The surface that this nanobody covers is a largely helical face of a carrier domain-containing protein from Eubacteriales. It combines exposed hydrophobic side chains with small polar ones and is bordered by acidic residues. All structures and outcomes described here are computed, and none rests on a binding measurement.

The target sequence is: MEEKIKKIVQMALEEVNEDADEVIEYGENTALFGKGEGMDSFSFVTLISNIEEQIQEQFGKEVYLVSDQVYEKKYNPFATIGSLEKYIAEQVQEEA

The starting nanobody is: EVQLVESGGGLVQPGGSLRLSCAASGRISNIKVSGWYRQAPGKGRELVAGINASGRPLGYADSVKGRFTISRDNAKNTLYLQMNSLRPEDTAVYYCAFRERYYRGGRYRLKDYWGQGTLVTVSS

Computed backbone of the complex, before any changes:
Amino acid sequence: MEEKIKKIVQMALEEVNEDADEVIEYGENTALFGKGEGMDSFSFVTLISNIEEQIQEQFGKEVYLVSDQVYEKKYNPFATIGSLEKYIAEQVQEEA
Amino acid sequence: EVQLVESGGGLVQPGGSLRLSCAASGRISNIKVSGWYRQAPGKGRELVAGINASGRPLGYADSVKGRFTISRDNAKNTLYLQMNSLRPEDTAVYYCAFRERYYRGGRYRLKDYWGQGTLVTVSS
Repeated sequence: MEEKIKKIVQMALEEVNEDADEVIEYGENTALFGKGEGMDSFSFVTLISNIEEQIQEQFGKEVYLVSDQVYEKKYNPFATIGSLEKYIAEQVQEEA
Repeated sequence: EVQLVESGGGLVQPGGSLRLSCAASGRISNIKVSGWYRQAPGKGRELVAGINASGRPLGYADSVKGRFTISRDNAKNTLYLQMNSLRPEDTAVYYCAFRERYYRGGRYRLKDYWGQGTLVTVSS
């Protein structure tokens, strides 16, 4: 599961980076989104769309990564690539 | 060449509502994401709301959450923003944007289309 999630995030990020003005390199502690760090907002929603598509294809599950549930977490799921991957794993397991 | 045209802006009192529309003049064959952006005087352009190709919202700015709703009509290639409970800080030029995904040179590419903007003023 974790290896599939990492590959999904890597592939989704590569597509966004292809035409991005500023490339966001894959890394667990890499800032992903927020307060002038990481990717711009349009790239962020593109990344989320790509990931949700891949989750459907790879796991057969329909998840909504941007939802009110985000505000119930003790961490910011969108702060780093690592936090995003942790959040994805939680969402995929809840459907099981 | 495809052009995006916003409409529905104007002057409204605090607490009022407006509905913005954005229509494409031609076909964009594979829209990956769409969104509304705004730019207040002296500030940078910020994402207000994003939506995927199936019409599911992908996110709202914290400042508009619960008050604004993004939607789209895929048959008409039209993007909407319903703005309720408007505040003076919502005053800005609002832009629609579509992000096309296309295949070229053995890889997927992204192309963005932007509207000219529509002014929303919230003042008493």

Residues are numbered sequentially along each chain, without an antibody numbering scheme. At the outset, the nanobody's CDR1, CDR3 and framework gather around target F42, CDR2 lies against target V45 and Y64, and arginines in CDR3 pair with target E15, E18, D19 and E53. Each candidate carries mutations in the nanobody and is compared with the baseline, the best design up to that point.

## Candidate 1: R107M

R107M, in CDR3, is predicted to be neutral. The arginine forms a salt bridge with target E18, whereas methionine simply rests against that residue. This charge pair appears dispensable, and the baseline is unchanged.

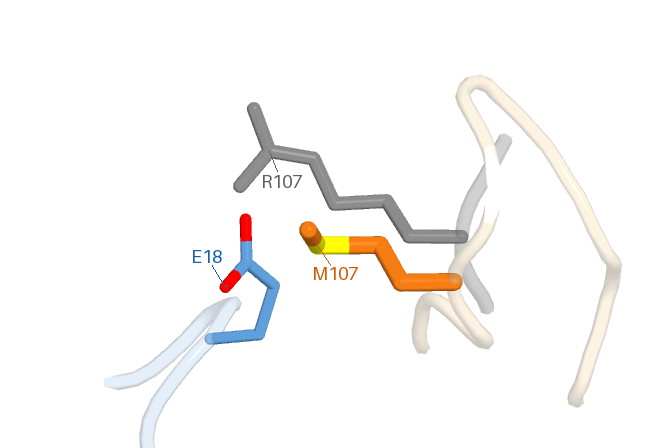
R107M beside target E18, with the old side chain in gray, the new one in orange and the target in blue. These views use one predicted model apiece and draw its polar contacts as dashes; the text follows the consensus of the predictions, so the two can differ.

## Candidate 2: A97V

With A97V in CDR3, the nanobody is predicted to bind far better. Both residues touch target F42, but valine's two extra methyl groups probably fill the space beside the ring more completely. Elsewhere, binder R56 gains a hydrogen bond to the backbone of target V66, and binder Y108 meets target E15. This candidate becomes the baseline.

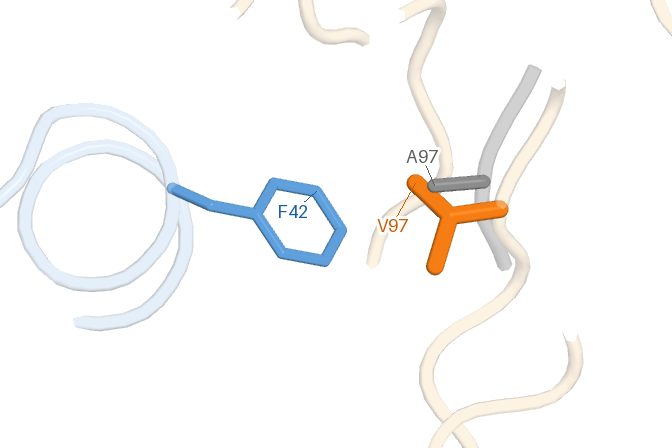
A97V with target F42.

## Candidate 3: R99S

The CDR3 mutation R99S is expected to hurt severely. Arginine lies against target F42 and T46 and hydrogen-bonds to the latter; with serine, the complex cannot be modelled reliably. Serine is probably too short to do either job, and it is not retained.

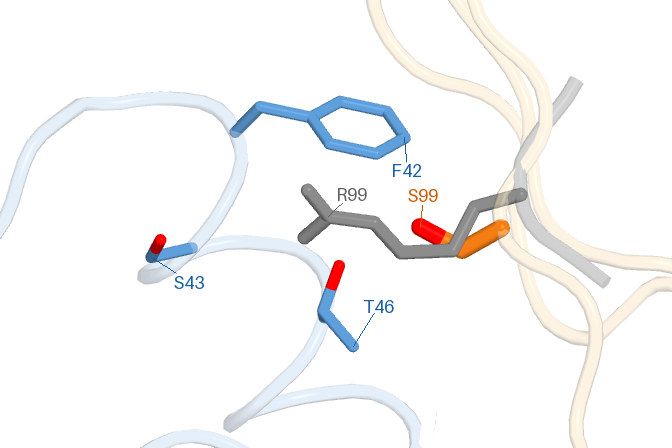
R99S with target F42, S43 and T46.

## Candidate 4: K32F

K32F, in CDR1, leaves predicted binding about the same. Lysine contacts target S49, hydrogen-bonds to N50 and pairs with E53. Phenylalanine gives up the polar bonds but covers all three residues and T46, while binder L110 also reaches target T46. Added packing seems to offset the lost bonds, and the baseline stands.

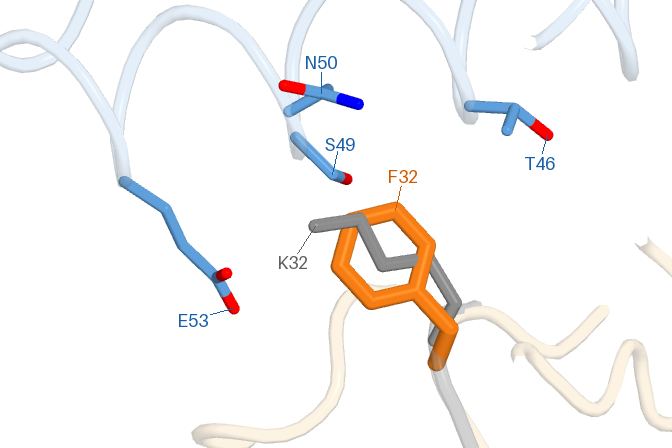
K32F with target T46, S49, N50 and E53.

## Candidate 5: K32T, N52L, L110H

Combining K32T in CDR1, N52L in CDR2 and L110H in CDR3 is predicted to be strongly deleterious. In the baseline, K32 bonds to target N50 and E53, N52 grazes target S49 and E52, and L110 touches target D19 and hydrogen-bonds to it through its own backbone. The variant has no dependable pose, so it is dropped without any one mutation being implicated.

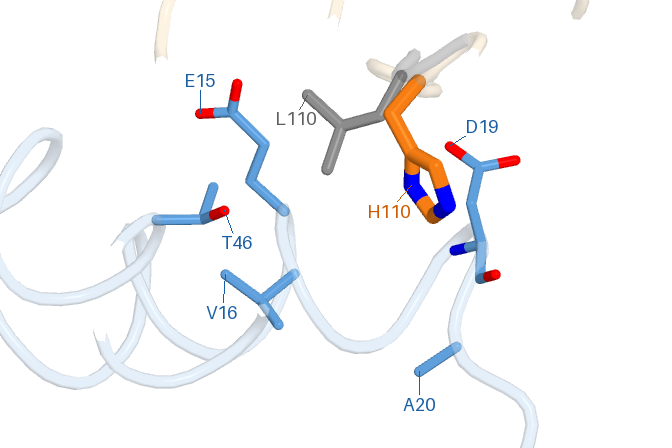
L110H, overlaid on the baseline pose, with target E15, V16, D19, A20 and T46.

## Candidate 6: R56W, L110F, D112P

R56W in CDR2, with L110F and D112P in CDR3, is far inferior by the score. R56 had engaged target E52, Y64 and the V66 backbone, L110 had contacted target D19, and D112 had only brushed target F42. No convincing complex emerges. Tryptophan removes a charge pair and proline may distort the loop, but the causes cannot be separated. All three mutations are discarded.

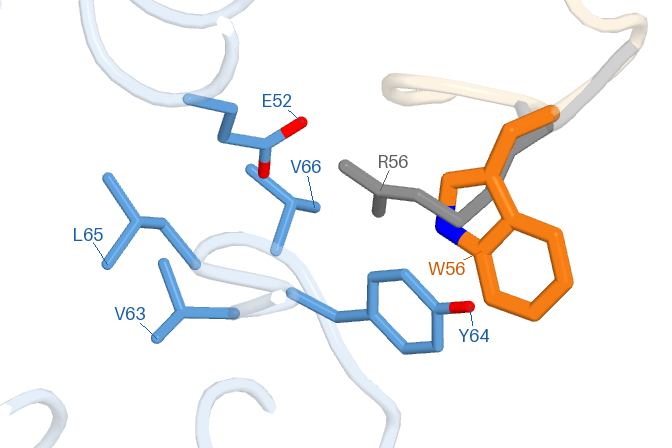
R56W, overlaid on the baseline pose, with target E52, V63, Y64, L65 and V66.

## Candidate 7: K32F, G59L, Y108A

Together, K32F in CDR1, G59L in CDR2 and Y108A in CDR3 are expected to help. Leucine reaches target F33, S41 and V45, where glycine had no stable contact. Binder F32 exchanges lysine's polar bonds for packing on target T46, S49 and N50, and A108 touches target E15 as tyrosine did. Binder L58 also gains target I48, while R107 stops packing against target E18.

Since K32F alone is neutral, the new hydrophobic contact at 59 is a plausible source of the gain, although it is not isolated. All three mutations enter the baseline.

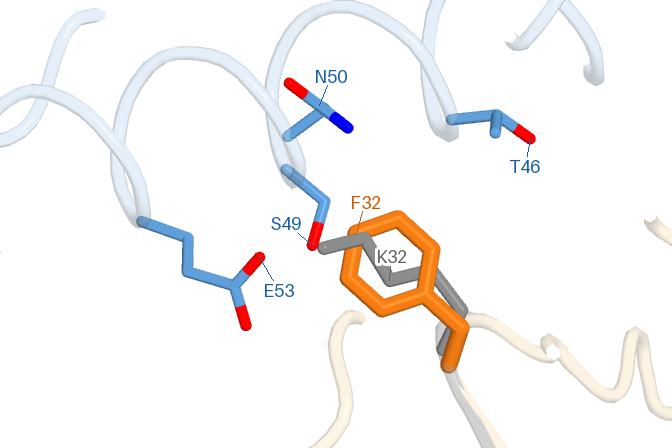
K32F with target T46, S49, N50 and E53.

## Candidate 8: G50K

G50K, in CDR2, is predicted to bind much worse. Glycine only skims target V45, and the lysine variant cannot be placed with confidence. A long, charged side chain probably finds no room this close to the hydrophobic patch, so glycine stays.

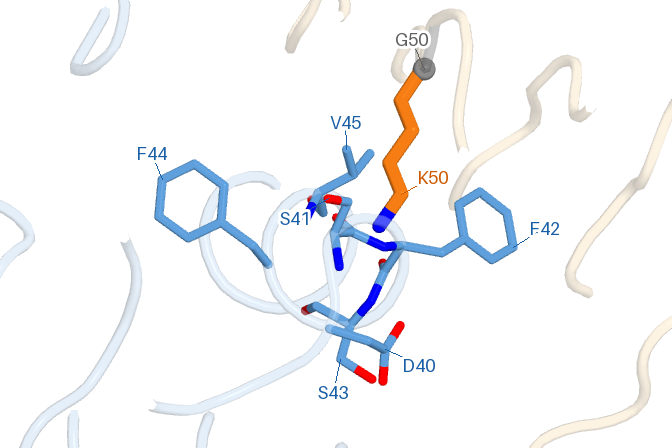
G50K, overlaid on the baseline pose, with target D40, S41, F42, S43, F44 and V45.

## Candidate 9: R101Y

R101Y in CDR3 is expected to hurt considerably. Arginine's salt bridges to target E15 and E53 give way to hydrogen bonds with E15 and N50, and binder A108 loses its packing on target E15. New contacts by binder F32 and L110 do not compensate. A positive charge seems to suit this spot between glutamates, and arginine is kept.

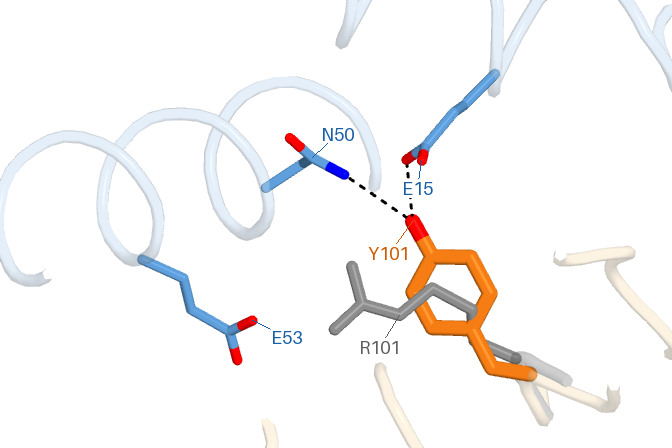
R101Y with target E15, N50 and E53.

## Candidate 10: V33Q

The CDR1 mutation V33Q is predicted to be highly deleterious. Glutamine preserves valine's contacts with target F42, V45 and T46 and adds hydrogen bonds to F42's backbone and to T46, so the contacts alone do not explain the loss. Burying a larger, polar side chain may cost more than those bonds return. Valine remains.

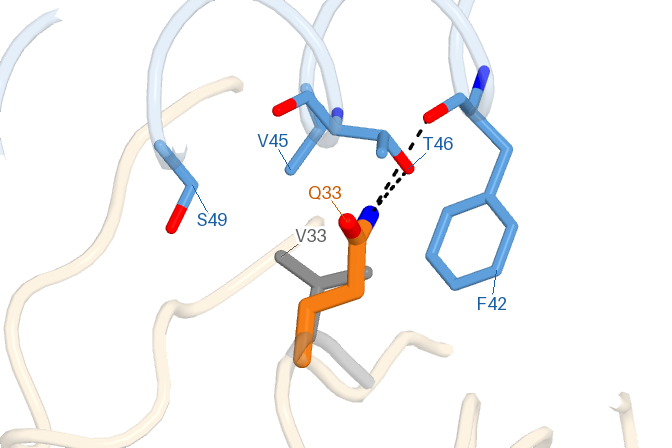
V33Q with target F42, V45, T46 and S49.

## Candidate 11: G50D, L58F, L59H

The CDR2 combination G50D, L58F and L59H is much inferior by the score. Aspartate, unlike glycine, hydrogen-bonds to target S41 and the F42 backbone. Binder F58 keeps target V45 but trades I48 and S49 for V66, and H59 keeps target S41 but loses F33 and V45. Binder Y37 and L47 stop packing on target F42, and R56 loses its salt bridge. Polar groups may be disrupting the hydrophobic centre, though the individual effects are unknown. The set is rejected.

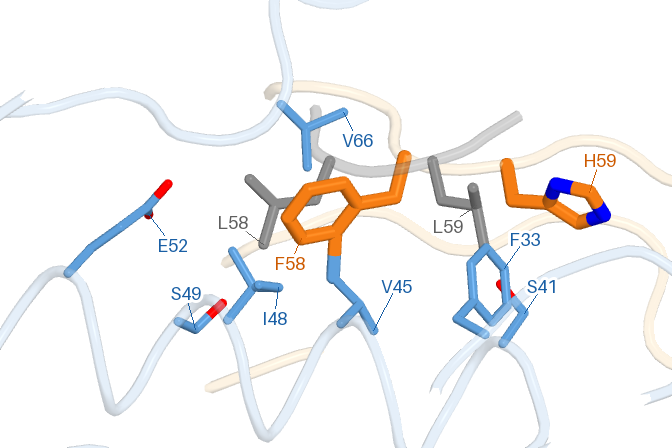
L58F and L59H with target F33, S41, V45, I48, S49, E52 and V66.

## Candidate 12: R56Y

R56Y, in CDR2, is predicted to make little difference. Tyrosine forfeits the salt bridge to target E52, but still lies against Y64 and hydrogen-bonds to the V66 backbone. The charge appears optional when such contacts are available. Arginine stays in the baseline.

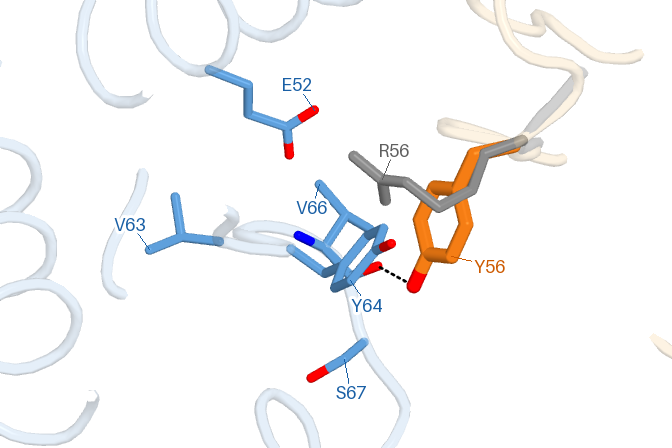
R56Y with target E52, V63, Y64, V66 and S67.

## Candidate 13: L110Y

L110Y in CDR3 is predicted to be beneficial. Leucine contributes only a hydrogen bond from its backbone to target D19. Tyrosine instead packs against target E15, V16 and T46 and hydrogen-bonds to N50, suggesting that a ring with a polar tip suits the gap between these helices.

The loop's other contacts shift: binder R107 switches from target E18 to E14, the A108 backbone bonds to target E15, and R101 loses its bridge to that residue. Binder L58 also leaves target I48. This candidate is the new baseline.

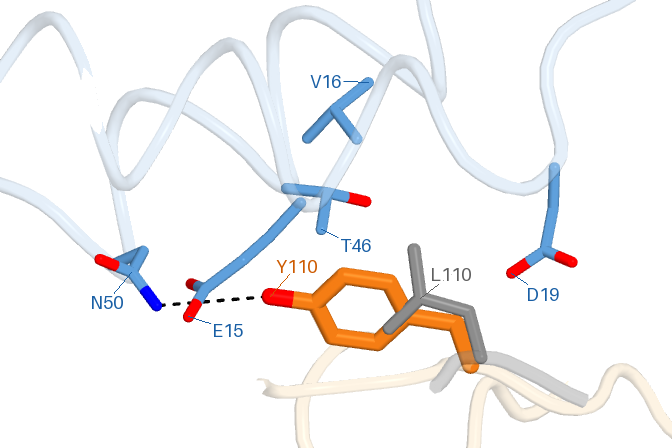
L110Y with target E15, V16, D19, T46 and N50.

## Candidate 14: G35N

With G35N in CDR1, the design is predicted to bind worse. Asparagine packs against target F42, which glycine scarcely touches, but framework residues Y37 and L47 lose their packing on it. Binder Y37 hydrogen-bonds to target S41 and the F42 backbone instead, and L59 gains target F44. Glycine probably leaves room for the ring to settle against the framework, and it is retained.

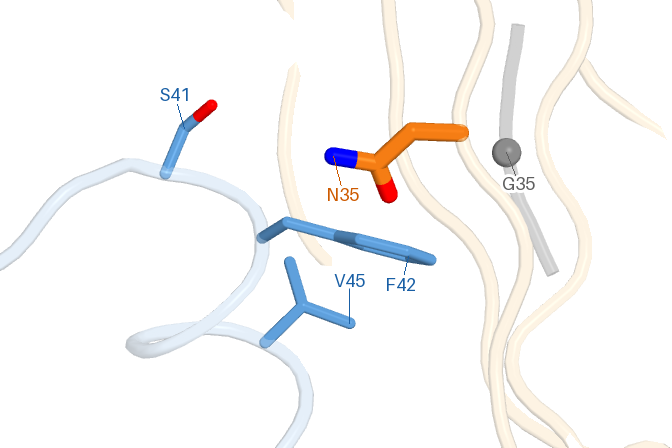
G35N with target S41, F42 and V45.

## Candidate 15: S34A, G35N, R56Y

S34A and G35N in CDR1, joined by R56Y in CDR2, are expected to hurt greatly. Position 34 remains marginal to target F42, N35 packs on it, and Y56 keeps target Y64 and V66 while losing E52. Binder Y37 and L47 again lose their packing on target F42. This echoes G35N alone, but the contacts do not explain the larger penalty. None is carried forward.

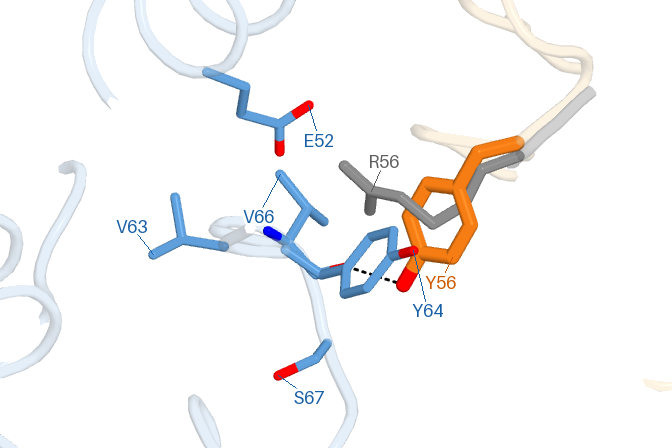
R56Y with target E52, V63, Y64, V66 and S67.

## Candidate 16: F32L, A108G, R109L

F32L in CDR1, with A108G and R109L in CDR3, is inferior by the score. Binder L32 loses target T46, though its backbone bonds to target S49. G108 gives up alanine's packing and backbone bond at target E15, and L109 retains neither arginine's contact with target E18 nor its salt bridge to D19. Binder R101 and R107 also change acidic partners. Any of these changes could contribute, and the baseline holds.

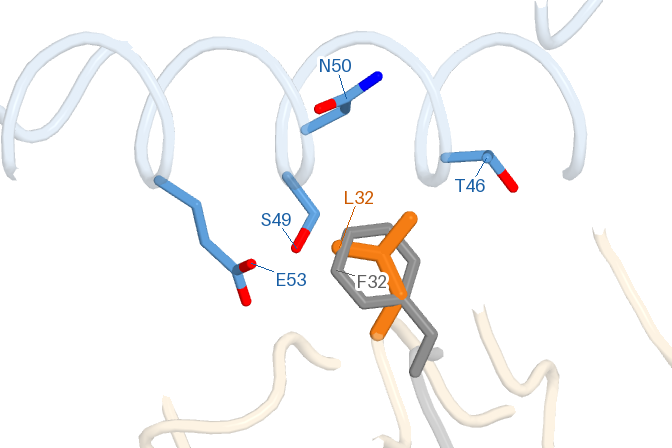
F32L with target T46, S49, N50 and E53.

## Candidate 17: R99N

R99N, in CDR3, is predicted to be deleterious. Asparagine still touches target F42 but loses arginine's packing and hydrogen bond at T46, and binder L59 slips off target F33. As with serine, a shorter side chain seems unable to span F42 and T46. Arginine is kept.

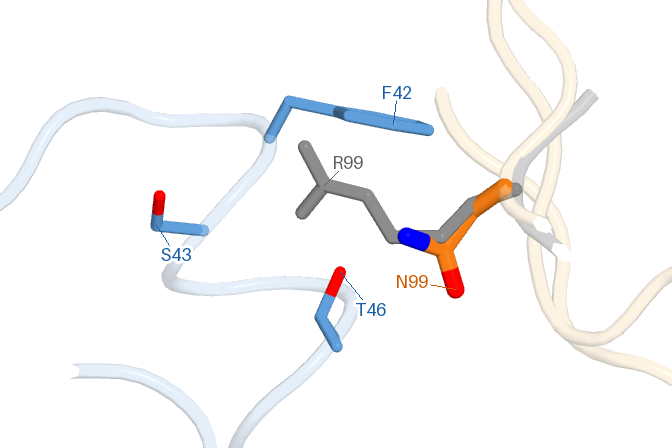
R99N with target F42, S43 and T46.

## Candidate 18: Y110I

The CDR3 mutation Y110I is expected to hurt. Isoleucine touches only target D19, abandoning tyrosine's contacts with E15, V16, T46 and N50, and binder A108 loses its backbone bond to target E15. Like leucine, it lacks the reach and hydroxyl that probably favor tyrosine. It is not adopted.

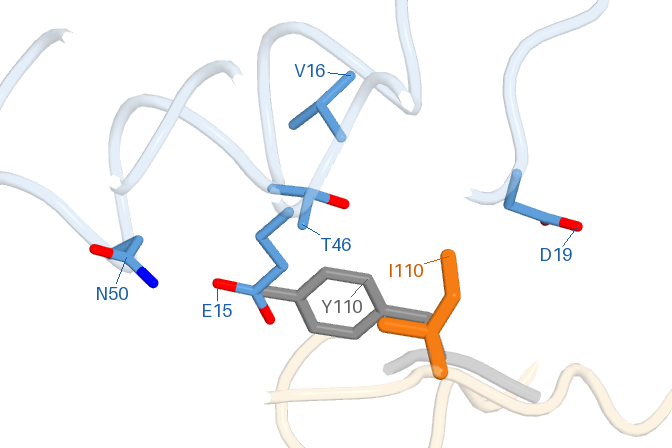
Y110I with target E15, V16, D19, T46 and N50.

## The resulting design

Candidate 13 is the best design overall, carrying K32F, G59L, A97V, Y108A and L110Y. Its interface is modelled with confidence, and it is predicted to bind far better than the starting nanobody.

Its sequence is: EVQLVESGGGLVQPGGSLRLSCAASGRISNIFVSGWYRQAPGKGRELVAGINASGRPLLYADSVKGRFTISRDNAKNTLYLQMNSLRPEDTAVYYCVFRERYYRGGRARYKDYWGQGTLVTVSS

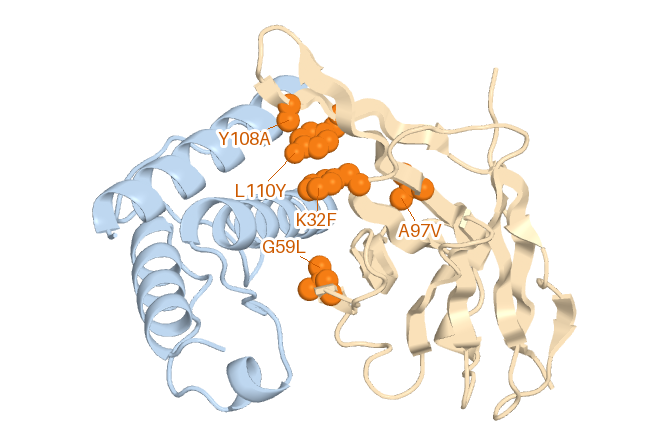
The final complex, with the target in pale blue, the binder in pale orange and the side chains that differ from the start as orange spheres.

## What the target asks of a binder

The predictions favor a close, largely nonpolar fit around target F42, V45 and T46. Binder V33 and V97 supply compact hydrophobic side chains, framework Y37 and L47 flank the target's ring, and L58 and L59 extend the cover over V45. Glycines at binder positions 35 and 50 appear to provide necessary room.

Beside this centre, the predictions favor long side chains that both pack and hydrogen-bond: binder R99 against target F42 and T46, and Y110 reaching from target E15 and V16 to N50. On the acidic border, they favor arginine at binder position 101, near target E53. Other charges look negotiable, since position 32 accepts lysine or phenylalanine, 56 arginine or tyrosine, and 107 arginine or methionine.

The changes to avoid, on these predictions, are shortening binder residue 99, removing the charge at 101, placing an aliphatic residue at 110, and crowding the centre with larger polar or charged groups at 33, 35 or 50, even when they add hydrogen bonds.